Q: What chemical problem does this site on the YfcL protein from Alteromonadales pose?

A: It mixes hydrophobic side chains with acidic and basic ones, so a binder must cover greasy surface while accommodating the charges beside it. Every structure and outcome here is computed, and none is measured.

Q: The target sequence is: MKNTLKSIQYGMLDCIEGEEEPAYTADDVTACITLLLEFMSTMESSEQTITTSTDHVDTLIVSLNTLNEECHNDLIAADEREEIRQFIEKVLLSAQVEMTMAVWPE

The starting minibinder, 77 residues long, is: MTERQRRLMEFHRSLSEIRQVVRRLVRALFEKPDSDAEIERRIRRILRFFDVSPEYVQLAVEEVLERAAARRAAARQ

Co-folded model of the target and the binder:
Amino acid sequence: MKNTLKSIQYGMLDCIEGEEEPAYTADDVTACITLLLEFMSTMESSEQTITTSTDHVDTLIVSLNTLNEECHNDLIAADEREEIRQFIEKVLLSAQVEMTMAVWPE
Amino acid sequence: MTERQRRLMEFHRSLSEIRQVVRRLVRALFEKPDSDAEIERRIRRILRFFDVSPEYVQLAVEEVLERAAARRAAARQ
């Protein structure tokens, strides 16, 4: 999971490297990674049900959408969004939020 | 087969093209005692984030709201 966060972080920073007027800043990247770290910490620090996990995912999505809108929707583009989806899935699996149907994410 | 059963089959088939975690998150909203407006808002937000097509988002919203309405009707028994 930390490798996934580094991949997201470096991808976002690479998009603004050398730009005279970047769409977002390194501080915006840090804010995004902090939201993901806080979500992971919350999921690891307590027992979760599918219902409480849904609440935590929804809270994270609200925060990410707010941050991205402040960055004119340029901080979290399609590639980063997919990596964030994968990160969320890994955190949910690691927290042992069981899927009784046993259908794994792609 | 009724039209409702057919729509449910299409809904479940369309969700099979969506990640298992998203399917579980949406189903968890069936258990919440939220208002219909809040349930709809959360479903649309989660499914949009996971890039679910507007057609499938609408089917999911209708299904969850139908179940919420049925639960309220049963509670008045």
């Amino acid at each position: 999971m930390k490798n996934t966060l580094k991949s997201i972080q470096y991808g976002m920073l690479d998009c603004i490297e050398g730009e005279e007027e970047p769409a977002y800043t390194a501080d915006d990247v840090t804010a995004c990674i902090t939201l993901l770290l806080e979500f992971m910490s919350t999921m690891e620090s307590s027992e979760q049900t599918i219902t409480t996990s849904t609440d935590h995912v929804d809270t994270l999505i609200v925060s990410l959408n707010t941050l991205n809108e402040e960055c004119h929707n340029d901080l979290i583009a399609a590639d980063e969004r997919e990596e964030i989806r994968q990160f969320i899935e890994k955190v949910l699996l690691s927290a042992q939020v069981e899927m009784t149907m046993a259908v794994w994410p792609e | 087969m009724t039209e409702r059963q057919r729509r449910l089959m299409e809904f479940h088939r369309s969700l099979s093209e969506i990640r298992q975690v998203v399917r579980r998150l949406v189903r968890a909203l069936f258990e919440k005692p939220d208002s219909d407006a809040e349930i709809e808002r959360r479903i649309r937000r989660i499914l949009r984030f996971f890039d679910v097509s507007p057609e499938y988002v609408q089917l999911a919203v209708e299904e969850v709201l139908e179940r919420a309405a049925a639960r309220r009707a049963a509670a008045r028994q």

How do they meet?

A: Binder helix 2 lies against target I50, T54, L92 and M99. Helix 3 pairs arginines with target D55 and D58 and sets phenylalanines around target R85. Each design is compared with the parent sequence, the best so far, and only improvements carry forward.

Q: Rate I18G with R24Q: is the pair predicted to help, hurt, or be neutral?

A: It helps, and both substitutions carry forward. In helix 2, I18 has no steady contact, while G18 grazes target E89. Q24 keeps the arginine's contact with target M99 but loses I50. The pose shifts, bringing binder L8, H12 and R23 against target W104. Covering that tryptophan may explain the gain, though neither substitution can be credited alone.

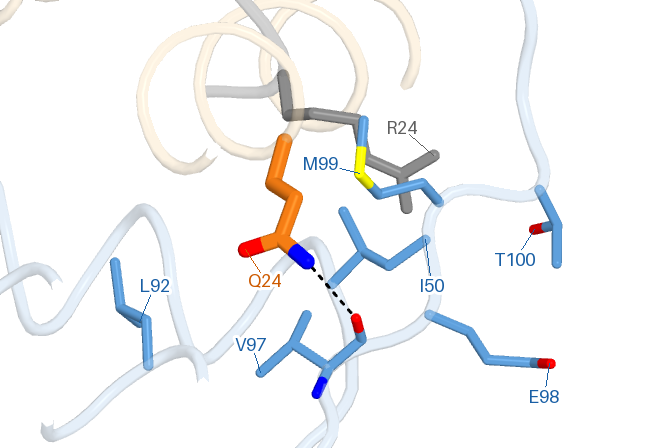
R24Q is shown near target I50, L92 and M99, with the old side chain gray, the new one orange and target residues blue. Each close-up shows one of several predicted models, with close polar atoms joined by dashes; the text follows the consensus of the predictions, so the two can differ.

Q: Does predicted binding survive R42K intact?

A: Yes, intact, and the parent sequence stays. On helix 3, R42 forms salt bridges with target D55 and D58. Lysine keeps the D55 bridge and still rests against D58, which appears sufficient.

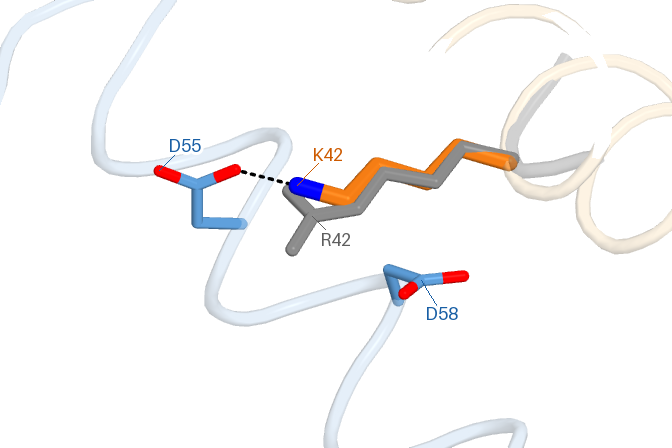
R42K is shown beside target D55 and D58.

Q: Judge the design with K32R and D51Q: does modelled binding drop?

A: No, it holds steady, and neither is kept. Either basic residue at binder loop position 32 pairs with target D55. Binder D51, also in a loop, only brushes target R85, whereas Q51 lies against A78 and R81. Possibly offsetting that, binder R19 loses its bridges to target E82 and E89, and binder R23 leaves target W104.

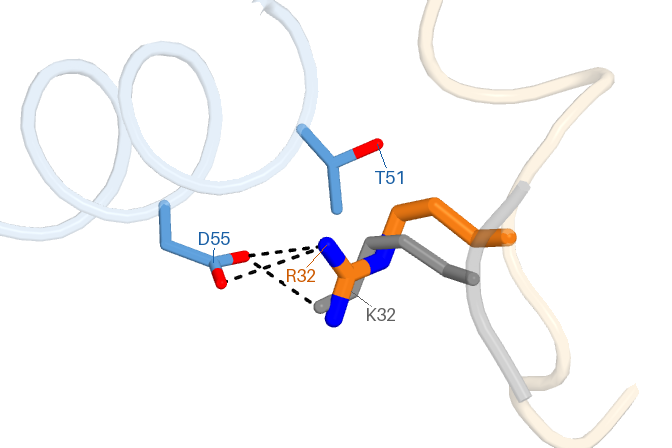
K32R is shown beside target T51 and D55.

Q: Would R27M tighten or loosen the predicted grip?

A: Tighten it greatly, so M27 joins the parent sequence. The arginine on helix 2 lies against target M99, while methionine meets V103. An uncharged, flexible chain plausibly suits this hydrophobic target loop better. Binder E17 and L25 also gain target L93 and I50, respectively, although a few contacts lapse, including binder R23 on target W104.

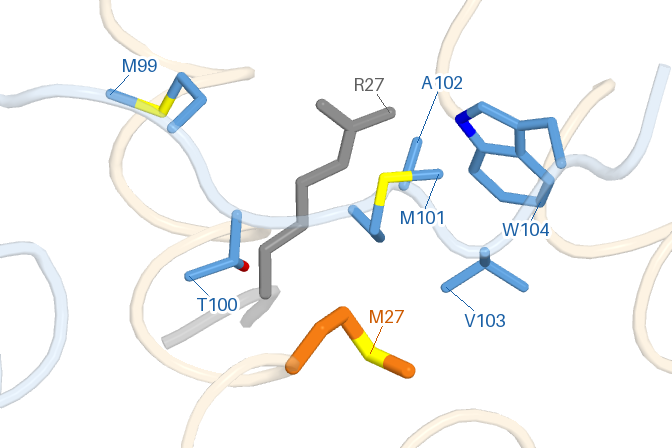
R27M is shown near target M99, M101, V103 and W104.

Q: Is tighter or looser binding expected after R42K in this new parent sequence?

A: Neither, really, so R42 stays. Lysine retains the bridge to target D55 and trades the D58 bridge for simple packing, suggesting that either positive side chain serves.

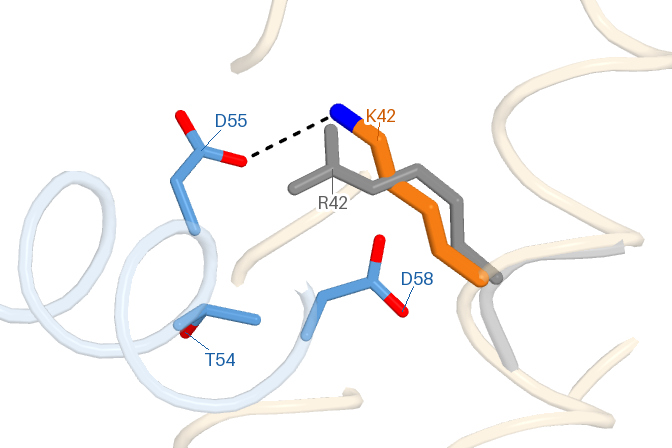
R42K is shown near target T54, D55 and D58.

Q: I need a binder at least as good as the parent sequence. Does G18S with R45L clear that bar?

A: No, it is predicted to fall far short, and both are dropped. On helix 3, R45 bridges to target D58 and lies across I61 and V62. Leucine touches D58 and I61 but cannot pair charges, and binder E38 now sits near the like-charged D58. S18 grazes target E89 as glycine does but loses the light touch on L93, while binder E17 and M27 leave target L93 and V103. Either substitution could be responsible.

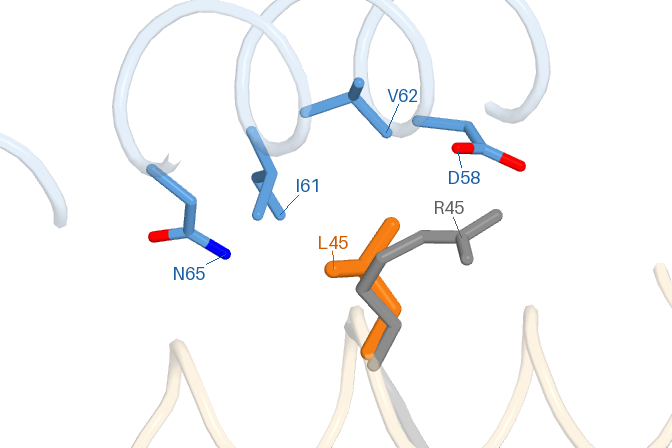
R45L is shown near target D58, I61, V62 and N65.

Q: Rate R45T as modelled: helps, hurts, or neutral?

A: Neutral, and it is not kept. Threonine holds target I61 but gives up V62 and the D58 bridge. Binder E38 again approaches that aspartate, but binder R41 now pairs with it, perhaps compensating. The bridge from position 45 appears dispensable.

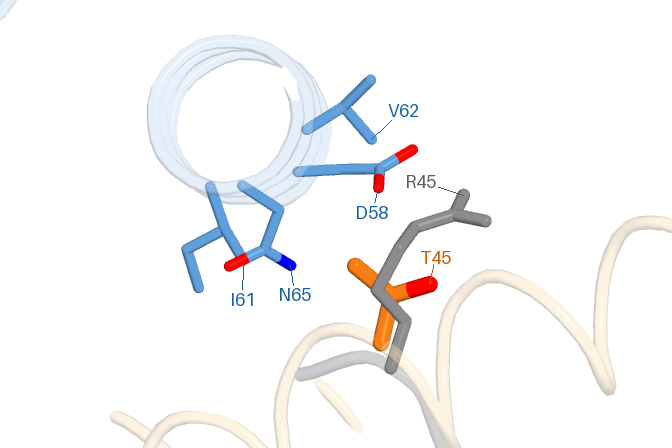
R45T is shown near target D58, I61, V62 and N65.

Q: Does computed binding survive F50I intact?

A: No, it weakens sharply, so F50 stays. This helix 3 ring spans target R85, I88 and E89. Isoleucine keeps only R85, adding a backbone hydrogen bond there, and binder E17 and L25 lose contacts too. The shorter, branched chain probably cannot cover the same surface.

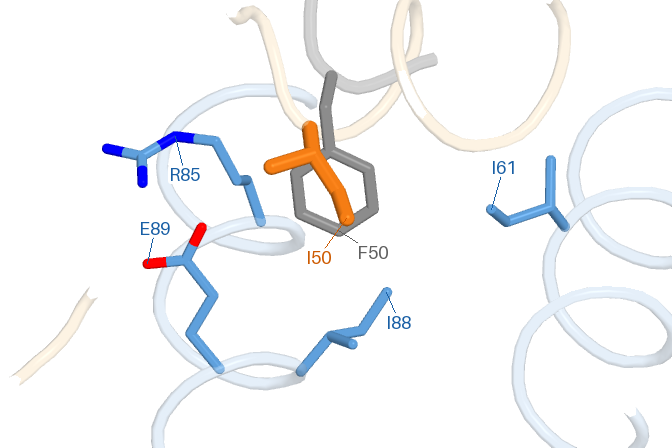
F50I is shown near target I61, R85, I88 and E89.

Q: Judge the L25Y design: does predicted binding drop?

A: Yes, it drops steeply, and L25 stays. From helix 2, leucine nestles among target I50, S53, T54 and L92, with a backbone hydrogen bond to T54. Tyrosine retains only the packing against T54, and binder E17 leaves target L93. The rigid ring seems too bulky for this spot.

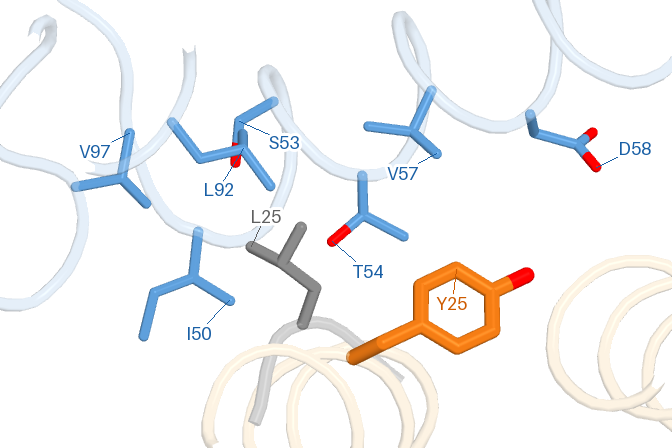
L25Y is shown among target I50, S53, T54 and L92.

Q: Would L25R with R42K tighten or loosen the modelled grip?

A: Neither, likely, so the parent sequence stands. R25 loses target L92 but preserves leucine's contacts with I50 and T54, backbone hydrogen bond included, and hydrogen-bonds to S53. A flexible chain can apparently fit where a ring cannot. K42 again bridges to target D55 and merely touches D58.

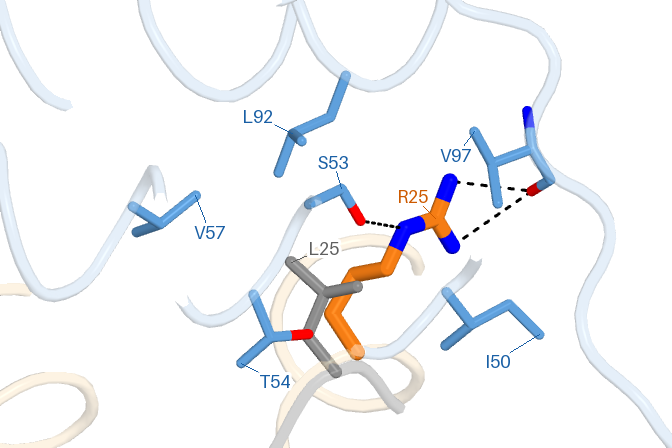
L25R is shown among target I50, S53, T54 and L92.

Q: Tighter or looser predicted binding after R45G?

A: Much looser, and it is discarded. Glycine scarcely reaches target I61 and loses D58 and V62, while binder E17 and L25 shed contacts. Binder R41 bridges to target D58 here too, so the contrast with threonine suggests that a side chain covering I61 matters. Glycine may also destabilize the helix.

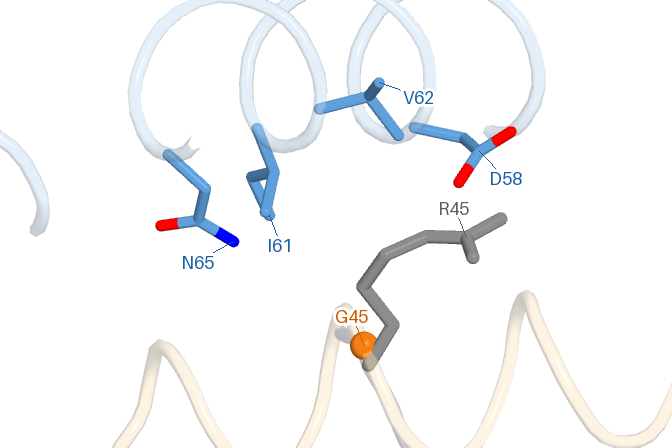
R45G is shown near target D58, I61, V62 and N65.

Q: Does R23F clear the bar set by the parent sequence?

A: Yes, it is predicted to surpass it, and F23 carries forward. R23, on helix 2, has no stable contact in the parent sequence, whereas phenylalanine settles against target W104. Two aromatic rings together can bury nonpolar surface, a likely source of the gain. Binder Q24 and F30 also pick up target V103 and M101, respectively.

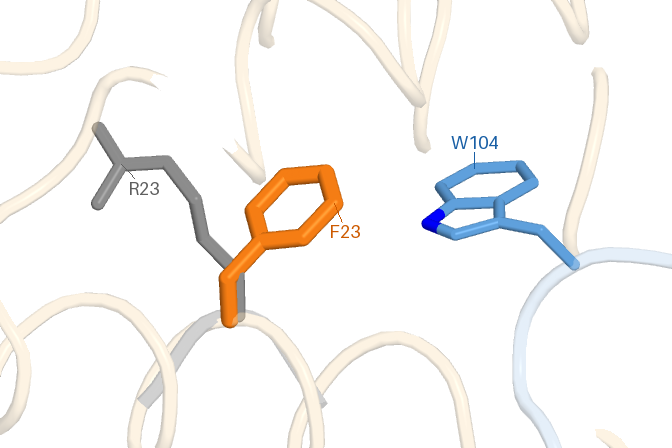
R23F is shown beside target W104.

Q: Rate R42K with F23 in place: helps, hurts, or neutral?

A: Neutral in the prediction, so R42 remains. Both side chains bridge to target D55 and lean on D58, and losing arginine's bridge to D58 has no evident cost.

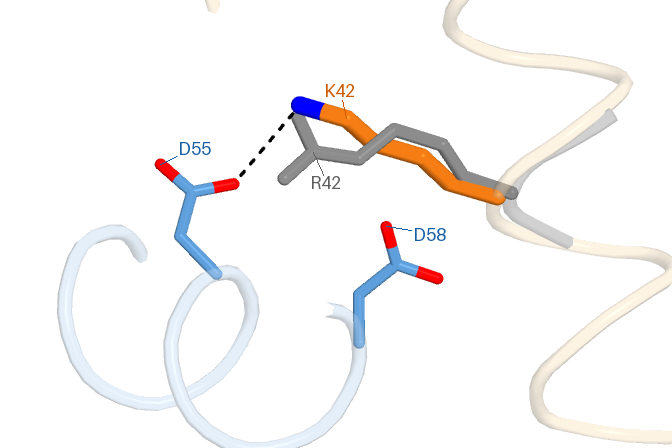
R42K is shown with target D55 and D58.

Q: Is binding expected to survive M27L with R45T intact?

A: Yes, intact, though neither is adopted. Like methionine, L27 covers target V103 and W104, consistent with a preference for hydrophobic chains there. T45 keeps only target I61, with binder R41 taking up the D58 bridge. Binder F23 and F30 lose target W104 and M101, while binder I46 gains target V57.

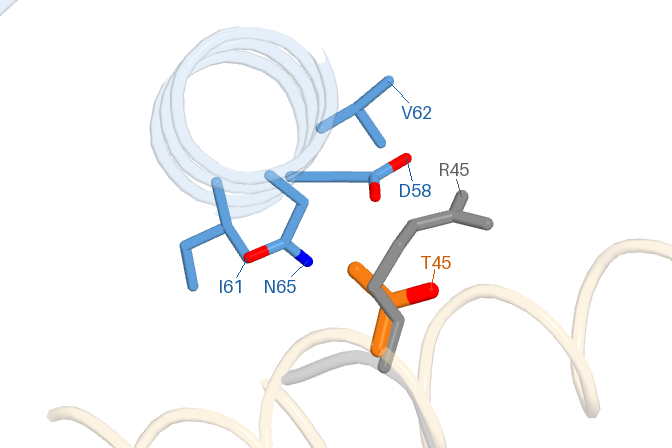
R45T is shown with target D58, I61, V62 and N65.

Q: Judge the F49Y design: does computed binding drop?

A: No, it holds steady, and F49 stays. Both rings reach from helix 3 to target I61, R81, I84 and R85, with a backbone hydrogen bond to R85. Tyrosine loses only L64, so the shared ring probably does most of the work.

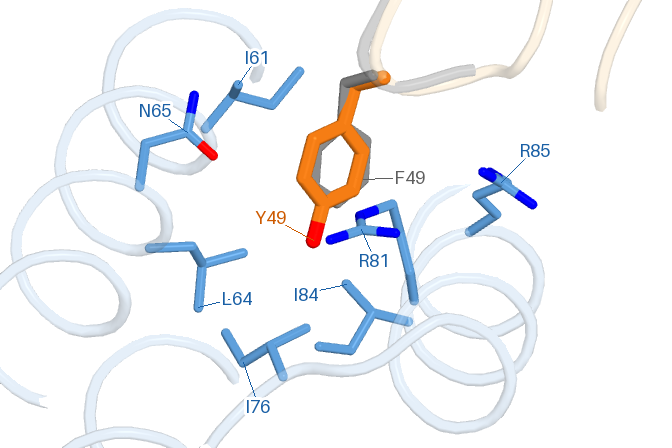
F49Y is shown among target I61, L64, R81, I84 and R85.

Q: Would R45T alone tighten or loosen this parent sequence's predicted grip?

A: Neither, likely, and R45 remains. Threonine again keeps target I61 while losing V62 and D58, and binder R41 pairs with that aspartate. Binder I46 gains target V57 as binder A28 leaves target I50.

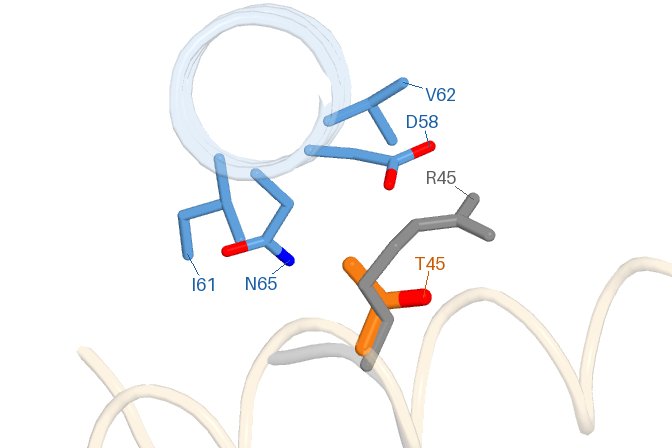
R45T is shown beside target D58, I61, V62 and N65.

Q: Tighter or looser modelled binding after R19G with L25Q?

A: Neither, really, and the pair is not kept. Q25 preserves leucine's contacts with target I50, T54 and L92 and hydrogen-bonds to S53, again suggesting that a flexible chain fits. G19, on helix 2, forfeits the bridges to target E82 and E89 and only skims E89. Binder S16 now hydrogen-bonds to that glutamate and binder Q5 meets target W104, which may compensate.

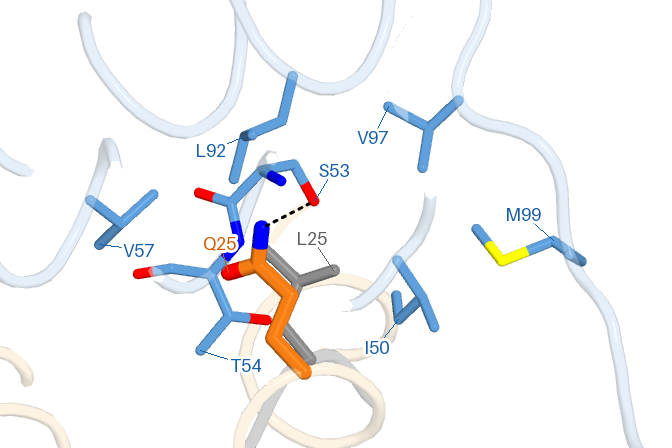
L25Q is shown among target I50, S53, T54 and L92.

Q: I need at least the parent sequence's predicted affinity. Does V21L deliver that?

A: Yes, it matches it, so V21 stays. Valine on helix 2 touches target L92, and leucine extends to L93 and M99 as well. Meanwhile target W104 loses binder F23 and gains binder Q5. The contacts do not clearly explain why the wider reach brings no gain.

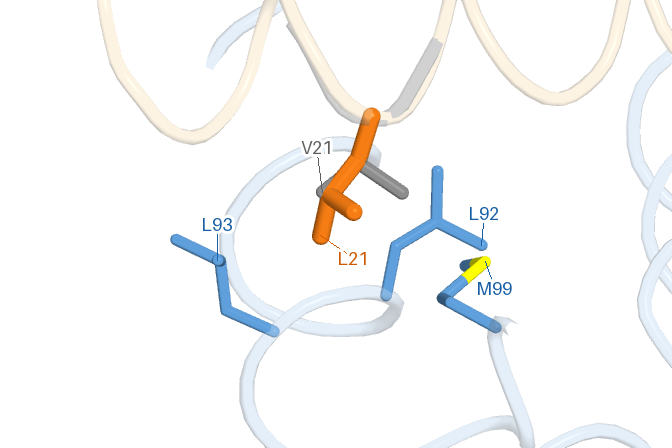
V21L is shown near target L92, L93 and M99.

Q: Which design is best overall?

A: The one carrying I18G, R23F, R24Q and R27M, which is predicted to bind far better than the start, with a confidently modelled interface. Its sequence is: MTERQRRLMEFHRSLSEGRQVVFQLVMALFEKPDSDAEIERRIRRILRFFDVSPEYVQLAVEEVLERAAARRAAARQ

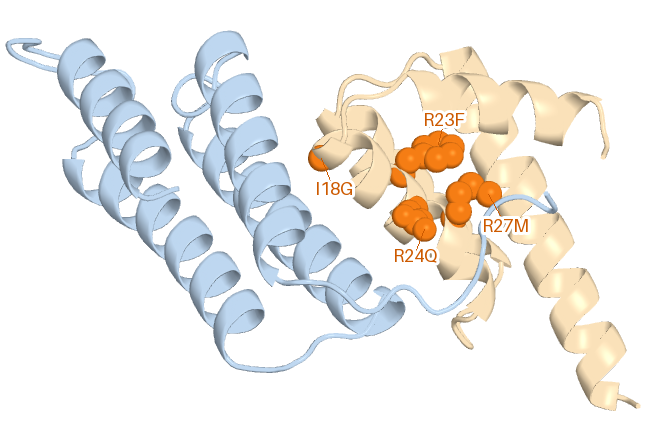
The final complex is shown with the target pale blue, the binder pale orange and side chains that differ from the start as orange spheres.

Q: What does this target want from a binder?

A: The predictions favor hydrophobic cover for the target loop around V103 and W104: phenylalanine at binder position 23 and methionine, or probably leucine, at 27, in place of arginines. G18 and Q24 are supported only as a pair. On helix 3, they favor phenylalanine at 50 and either phenylalanine or tyrosine at 49.

Binder position 42 takes arginine or lysine opposite target D55. Position 45 takes arginine or threonine against target I61, but touching I61 is no guarantee, since leucine with G18S fares badly. Binder position 25 suits leucine and, in paired substitutions, tolerates glutamine or arginine, all of which keep contact with target I50 and T54. The predictions argue against tyrosine at binder position 25, glycine at 45 and isoleucine at 50.